# Fitting a minibinder to a basic helical patch on an ArsR family regulator

The site on this ArsR family transcriptional regulator poses a mixed chemical problem. One helix exposes a proline, a leucine and a methionine, with histidines beside them and an arginine at each end of the patch. A partner has to cover the nonpolar middle while accommodating charged and polar groups that are costly to take out of water.

Target sequence: METFPTPTGDEVLQMLAALGNPHRMRIVAALSEGRNYVSRLAREIGMSRPLLHMHLQRLEAAGLVTGTLELSEGGKAMKYFEVTPFVLHLTPETVADAARTLTDQDESKNETASTTKGAK

The starting design, a helical minibinder of 84 residues: SNLEEVEEILELMWDDVEEEGIDEEEALKMGLEFLKEYPKENGLSKDEKEVMAAVVFKVFAKYLGEEKTKEYYKIFLKVLGLEQ

Predicted structure:
């Protein structure tokens, strides 16, 4: 049974930032077919390993994939990734609800002062 | 930080290179693609690209030695748009 708590505005923003990239969408699609280790996944999707590592770190930070270290039968350490199940329902209402929980502590140039202009 | 992440990712690349017997030319191609795309994905400034170049040099020198890595450094700077 899957349960999907309503994400906060910051979590929604992070999930959208992580998924707003075609490479990361393709990575999620590939991992949805089964968990995989990095070197094989890179070959299957045609992406260089450093770029795949970067994208996986973005997805993992957003809670969309989970990496685990496992030993192969030969005793070799293998980093496996799998999708962390998620559901994101986007409507004008859910976005408005999420926006109410946004914090002012964005590391980018987004600032709170710019968000009060459209209140009507 | 972005710089710690760059170093970590390149170390992971070199782990793969050594475990799978990937040759140096292919490893260089992987590194150059990373140098090209990482700044674009993360909005790195010119100053941050300069530091990234130094970090990339450090990691490559660890695995290939300083003399070999010096041969590649001009290419690193060129890919980052830091010519001259």
């Amino acid at each position: 049974m899957e349960t999907f708590p309503t994400p906060t505005g910051d979590e929604v923003l992070q999930m959208l930032a992580a998924l707003g990239n075609p490479h990361r969408m393709r990575i999620v699609a590939a991992l949805s077919e089964g968990r995989n280790y990095v070197s094989r996944l890179a070959r299957e999707i045609g992406m260089s390993r450093p770029l795949l590592h970067m994208h996986l770190q973005r997805l993992e930070a957003a809670g969309l994939v989970t990496g685990t270290l496992e030993l192969s039968e030969g005793g070799k350490a293998m980093k496996y990734f799998e999708v962390t199940p998620f559901v994101l329902h986007l409507t004008p209402e859910t976005v408005a609800d999420a926006a109410r929980t946004l914090t002012d502590q964005d590391e980018s140039k987004n600032e709170t002062a710019s968000t009060t202009k459209g209140a009507k | 930080s972005n710089l710690e992440e760059v170093e970590e990712i390149l170390e992971l690349m070199w782990d793969d290179v050594e475990e799978e017997g990937i040759d140096e030319e292919e490893a260089l191609k992987m590194g150059l693609e990373f140098l090209k795309e990482y700044p674009k994905e993360n909005g790195l400034s010119k100053d941050e690209k300069e530091v990234m170049a130094a970090v990339v040099f450090k990691v490559f020198a660890k695995y290939l030695g300083e003399e070999k890595t010096k041969e590649y450094y001009k290419i690193f700077l060129k890919v980052l748009g830091l010519e001259q």

Nothing here was measured, as the structures were predicted and every verdict on binding was inferred from them.

In the starting model, the binder's first two helices lay against the target helix that carries Arg49 and Arg58. In each round a script made one or more mutations in the template, meaning the best design so far, and the variant was compared with that template. Mutations always refer to the binder.

## The acidic end of helix 1, and a position off the interface

Round 1 tried D16E in helix 1, and the variant was about as good a predicted binder as the template. Asp16 had rested against the target's Arg49. Glutamate, longer by one methylene, formed a salt bridge with that arginine and also reached the target's His53, touching it and making a hydrogen bond. The added contacts brought no clear benefit, so the template stayed as it was.

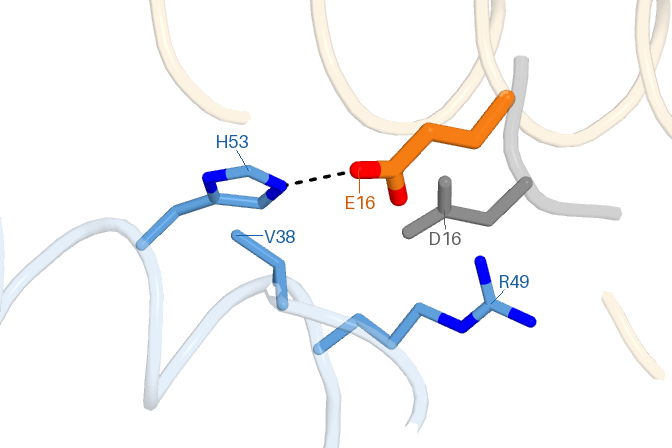
D16E is shown near Val38, Arg49 and His53 of the target, with the old side chain in gray, the new one in orange and target residues in blue. Each close-up shows one of several predicted models, with close polar atoms joined by dashes; the description keeps to bonds found in a majority of the models.

In round 2, E20M gave a poorer predicted binder. Glu20 had made a hydrogen bond to Ser39 and a salt bridge to Arg49 of the target, and methionine has no carboxylate to do either job. That loss is the likely cause, although the variant could not be placed on the target reliably enough to read its contacts.

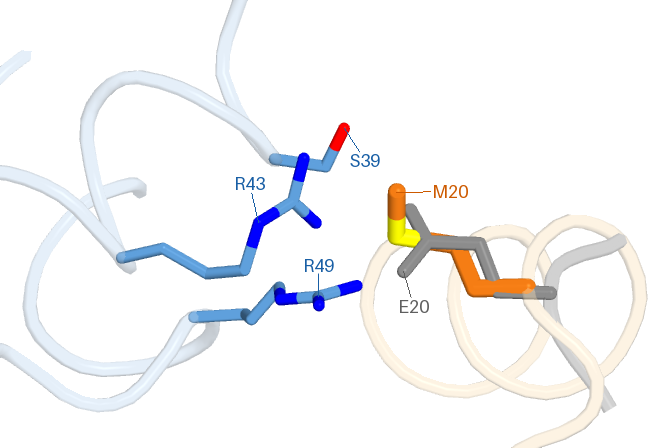
E20M is shown near target Ser39, Arg43 and Arg49, with the variant laid onto the template's pose.

Round 3 made V79A in helix 4 and produced a better predicted binder. Neither valine nor alanine kept any consistent contact with the target, and elsewhere the binder's Met30 stopped touching the target's Arg49. A smaller side chain might have let the helices settle differently, but the contacts do not explain the gain. V79A was carried forward.

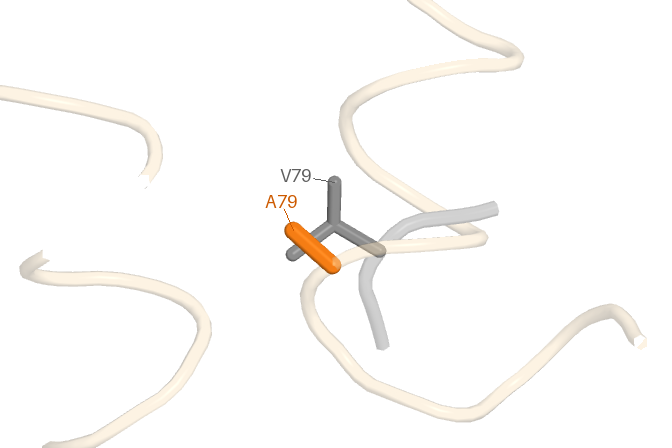
V79A is shown on the binder, with no target residue close enough to be drawn.

## Around the target's Arg49 and Pro50

Round 4 combined D16E, M30E and E50Y, and the result was a better predicted binder. In this template Asp16 had a salt bridge to the target's Arg49. Glu16 instead lay against the target's Val38, Arg49 and His53 and hydrogen-bonded to the histidine. In helix 2, Met30 had touched only the target's Pro50, whereas Glu30 spread across Ser48, Arg49 and Pro50, forming both a salt bridge to the arginine and a hydrogen bond to its backbone. Binder position 50, in helix 3, had no lasting target contact before or after. Elsewhere, the binder's Glu20 regained its hydrogen bond to the target's Ser39.

A glutamate that engages both the charge and the backbone of an arginine is an appealing explanation, but the three mutations came together and none can take the credit alone. All three entered the template.

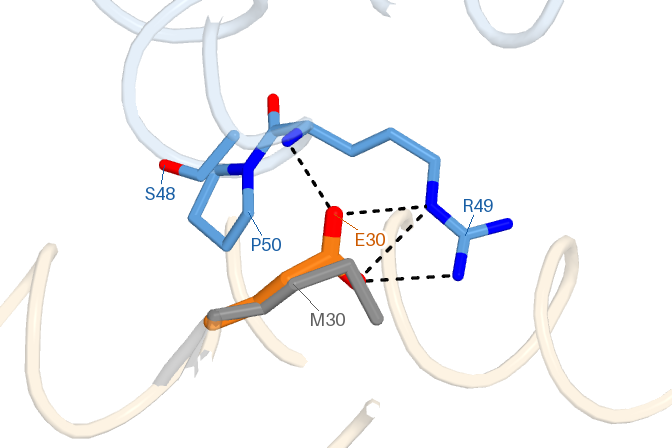
M30E is shown beside Ser48, Arg49 and Pro50 of the target.

M13D, E26A and F34H, applied together in round 5, made a far poorer predicted binder. Met13 had covered the target's Pro50, Phe34 had covered its Pro50 and Leu51, and Glu26 had formed a salt bridge with its Arg49. No trustworthy arrangement of the new complex emerged. The mutations made two nonpolar contacts polar and removed a charge pair, and any of these changes could have contributed.

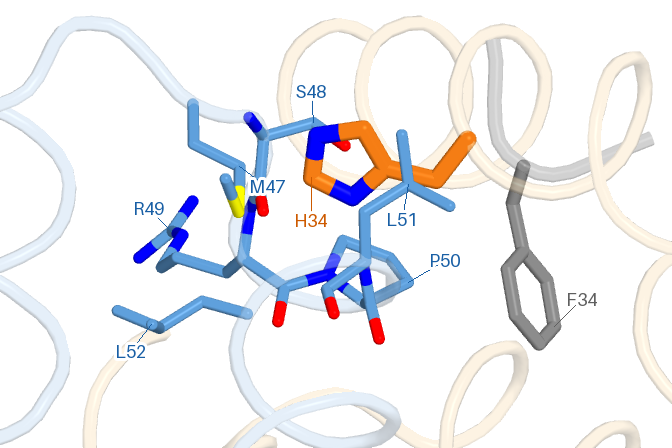
F34H is shown near target residues Met47 through Leu52, with the variant overlaid on the template's pose.

## The end of helix 2, by the target's Asn21 and Arg58

Round 6 tested E41D, which yielded a poorer predicted binder. Glu41 had hydrogen-bonded to the target's Asn21 while lying against its Met54, and Asp41 kept only the methionine contact. Because the charge was unchanged, the result suggests that the shorter side chain lacked the reach for the hydrogen bond.

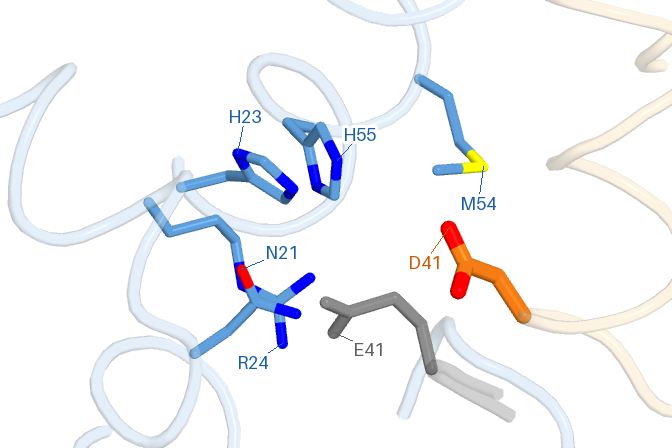
E41D is shown among target Asn21, His23, Arg24, Met54 and His55.

With E8G, E41D and N42V in round 7, the design was a poorer predicted binder than the template. Glu8 had only grazed the target's Gln57, and glycine made no stable contact. Asp41 again kept the target's Met54 and lost its Asn21, while Val42 merely brushed the target's Arg58, to which Asn42 had hydrogen-bonded. Two hydrogen bonds were gone, and glycine tends to loosen a helix, but the separate costs cannot be read from this variant.

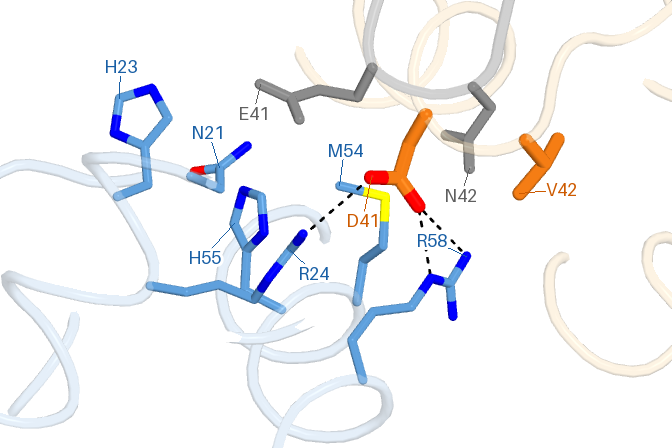
E41D and N42V are shown with target Asn21, His23, Arg24, Met54, His55 and Arg58.

Round 8 introduced N42F alone and gave a far poorer predicted binder. The phenyl ring lay against Met54 and Arg58 of the target, but the asparagine's hydrogen bond to Arg58 disappeared. Touching more residues did not compensate. This position seems to suit a small polar group that can accept a hydrogen bond from the arginine.

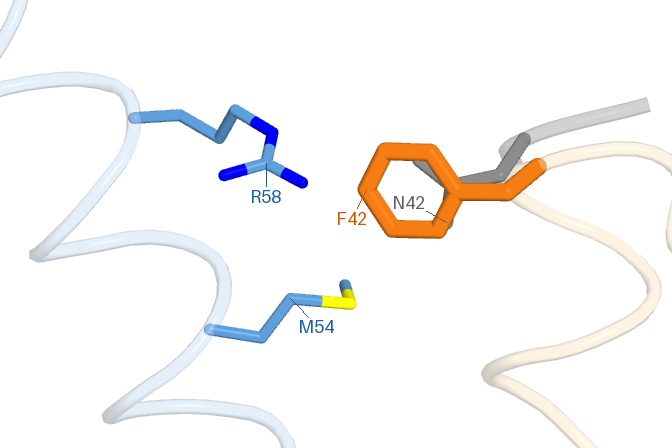
N42F is shown next to the target's Met54 and Arg58.

Round 9 brought together E8K, E16D and N42L, and a far poorer predicted binder resulted. Lys8, like the glutamate before it, made only glancing contact with the target's Gln57. Asp16 still touched the target's Arg49 and hydrogen-bonded to its His53, but no longer nestled against Val38 or the histidine. Leu42 skimmed the target's Met54 and Arg58 without a hydrogen bond. The blame cannot be divided, though every replacement of Asn42 had now lost that bond and appeared in a poorer predicted binder.

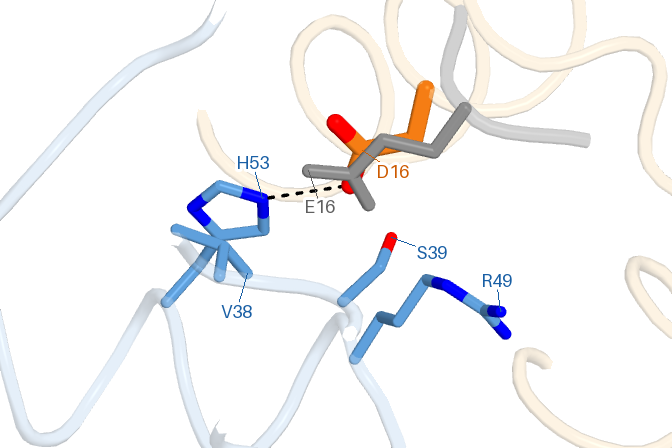
E16D is shown near target Val38, Ser39, Arg49 and His53.

In round 10, the charge reversal E41K made the design a poorer predicted binder. Lys41 preserved the contact with the target's Met54 and lost the hydrogen bond to its Asn21, just as aspartate had. Aspartate offered the carboxylate without the length, and lysine offered length without the carboxylate, so the position probably needs both.

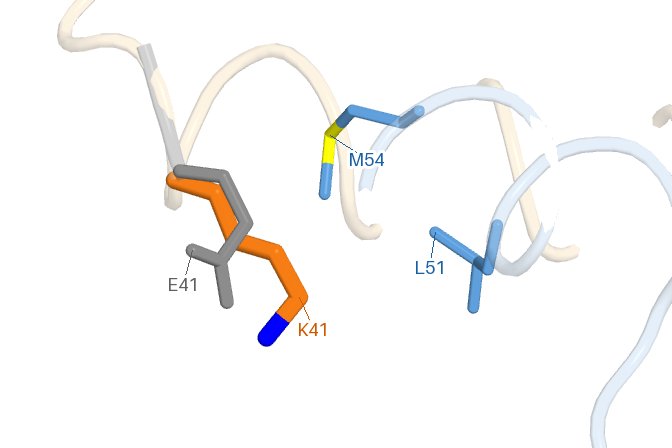
E41K is shown near target Leu51 and Met54, with the old binder laid onto the new pose.

## The face of helix 2 opposite the target's Arg49

E26R, the mutation in round 11, produced a far poorer predicted binder. Glu26 had formed a salt bridge with the target's Arg49, and Arg26 put a positive charge close to that same residue. Turning an attraction into a repulsion is the simplest reading of the large loss.

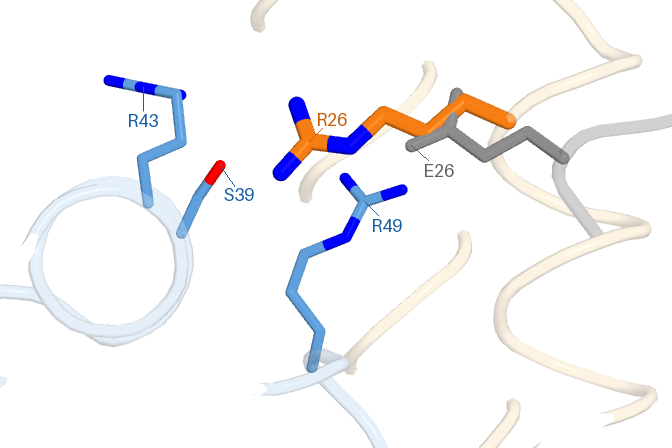
E26R is shown with Ser39, Arg43 and Arg49 of the target.

Round 12 made E30H, and this variant was a far poorer predicted binder. Histidine retained the contacts with the target's Ser48, Arg49 and Pro50, and even the hydrogen bond to the Arg49 backbone. It lacked only the salt bridge, and a new one from the binder's Glu16 to the same arginine did not make up for it. With so much else preserved, the comparison points to the negative charge at position 30 as an important feature.

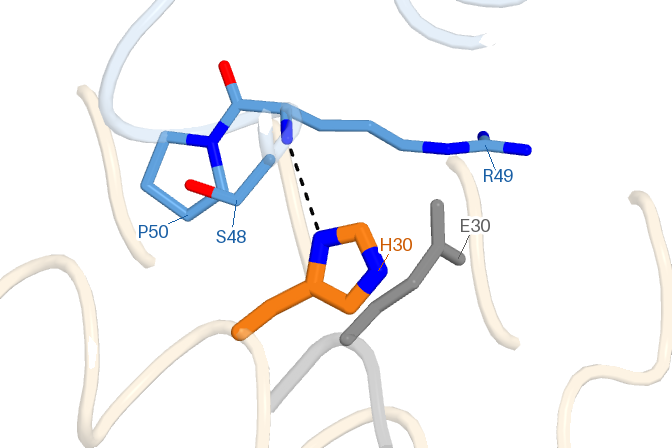
E30H is shown against target Ser48, Arg49 and Pro50.

## Along the target helix and its edges

Round 13 placed E5Y near the start of helix 1 and returned a far poorer predicted binder. Glu5 had formed a salt bridge with the target's Arg58, whereas tyrosine leaned on the neighboring Gln57. The binder's Glu41 picked up a backbone hydrogen bond to that arginine, which apparently could not substitute for the charge pair.

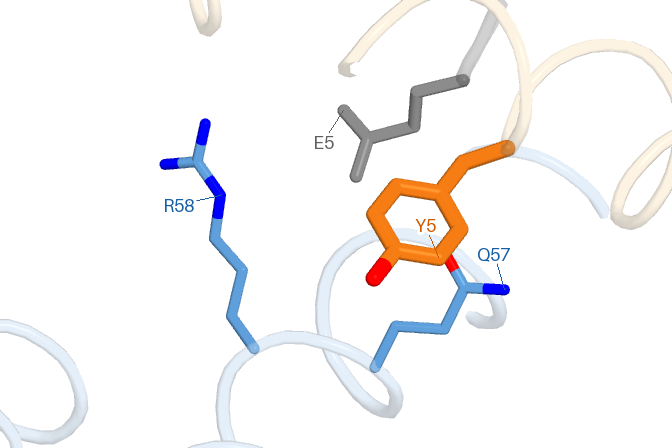
E5Y is shown beside the target's Gln57 and Arg58.

In round 14, I9R led to a far poorer predicted binder. Ile9 had sat in the middle of the interface, against Pro50, His53, Met54 and Gln57 of the target. The variant's placement was too uncertain for new contacts to be assigned. A long, positively charged side chain probably fits badly in this largely nonpolar space, particularly on a surface that is already basic.

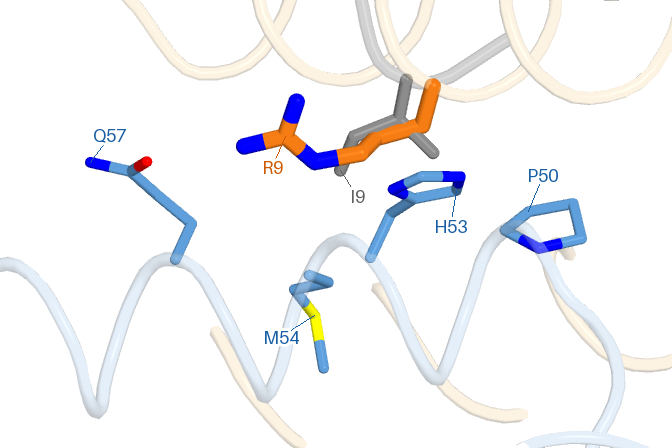
I9R is shown among target Pro50, His53, Met54 and Gln57.

Round 15 tried E33L in helix 2, giving a poorer predicted binder. Glu33 had made only faint contact with the target's Ser48 and Leu51, and leucine settled more firmly against the serine. These contacts do not account for the decline. Losing an acid near a basic surface, or exposing a greasy group at the rim, may have played a part.

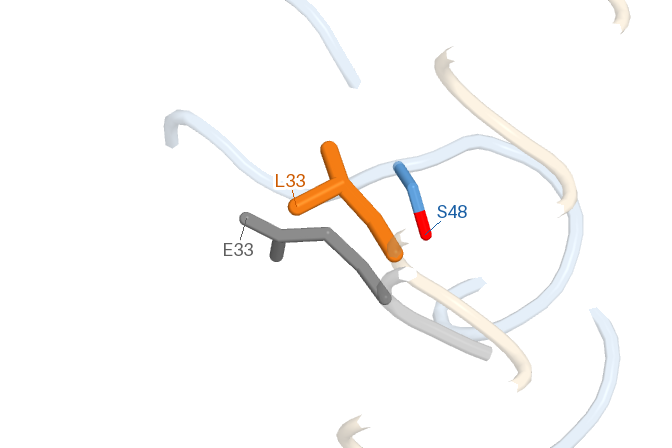
E33L is shown next to Ser48 of the target.

The L12E variant of round 16 was a poorer predicted binder. Leu12 had lain against the target's His53, and glutamate kept that contact while adding a hydrogen bond to it. A carboxylate must shed water to approach a surface, and here that cost may have exceeded the value of the new bond. Extra negative charge was evidently not helpful everywhere.

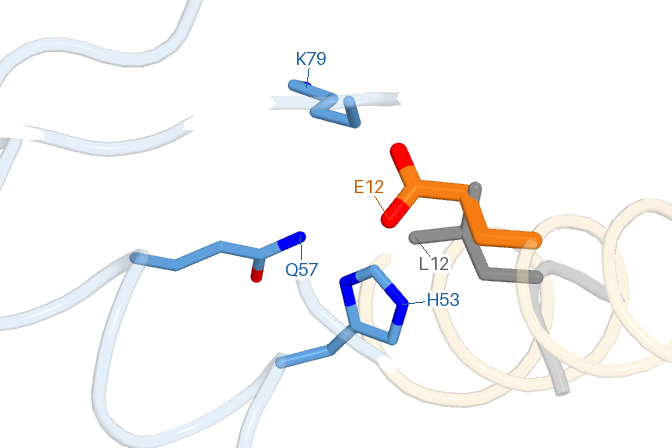
L12E is shown near the target's His53, Gln57 and Lys79.

Round 17 introduced A27N in helix 2 and yielded a better predicted binder. Ala27 had made no persistent contact with the target, while asparagine reached its Arg49 with a hydrogen bond. That arginine also gained a backbone hydrogen bond with the binder's Met13 and a salt bridge with the binder's Glu16. Arginine can donate several hydrogen bonds, so a neutral acceptor may have helped to position it without crowding another charge among the nearby acids. A27N joined the template.

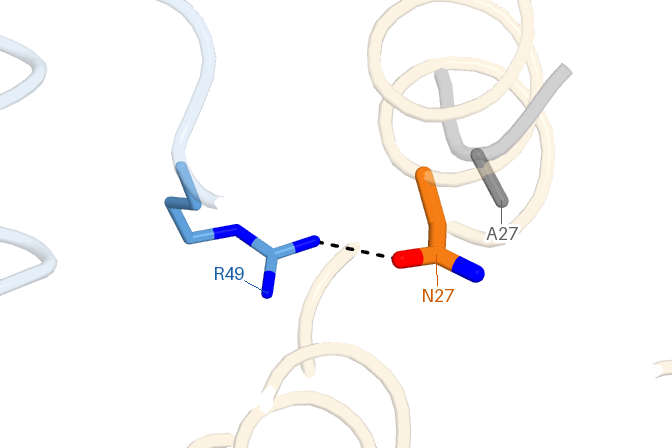
A27N is shown with the target's Arg49.

Round 18 applied E5Y to this updated template, and the outcome was a far poorer predicted binder. The salt bridge from Glu5 to the target's Arg58 was lost again, and this time tyrosine scarcely reached the target's Gln57. The same result in two backgrounds suggests that added bonds at one end of the patch did not free the other end from needing its charge pair.

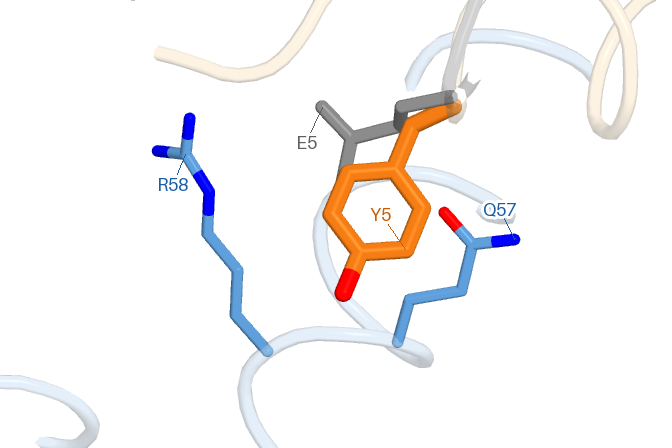
E5Y is shown in the updated template near target Gln57 and Arg58.

## The interface as a whole

The best design overall came from round 17. It carried D16E, A27N, M30E, E50Y and V79A, its interface was modelled with confidence, and it was a far better predicted binder than the starting design.

Final sequence: SNLEEVEEILELMWDEVEEEGIDEEENLKEGLEFLKEYPKENGLSKDEKYVMAAVVFKVFAKYLGEEKTKEYYKIFLKALGLEQ

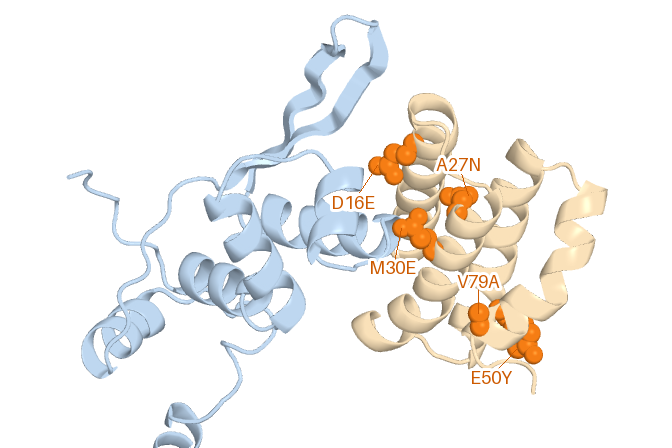
The whole final complex is shown with the target in pale blue, the binder in pale orange and the side chains that differ from the start as orange spheres.

The predictions favored a binder that gave both target arginines polar partners. Around the target's Arg49, this meant a glutamate at binder position 30 and a neutral hydrogen-bond acceptor at 27, with Glu16 spanning the gap to the target's His53 and Glu20 bonding to its Ser39. They also favored glutamate over arginine at binder position 26, although its salt bridge was not among the final contacts. At the other end, the target's Arg58 was best served by an acid at position 5 and an asparagine at 42, and its Asn21 by the full length of glutamate at 41.

Between these ends, the favored surface was nonpolar. The binder's Ile9, Leu12, Met13, Phe34 and Tyr38 covered the target's Pro50, Leu51, His53 and Met54. The evidence was most direct for positions 9 and 12, since 13 and 34 changed only in combination and 38 was never varied. Away from the interface, alanine was preferred to valine at binder position 79 for reasons that remained unclear, and Tyr50 was never tested alone.

The changes to avoid, by these predictions, were putting charges into the nonpolar middle, setting a positive group beside the target's Arg49, and trading a salt bridge or hydrogen bond for hydrophobic bulk. Matching the chemistry of each part of the site appeared to matter more than touching more of it.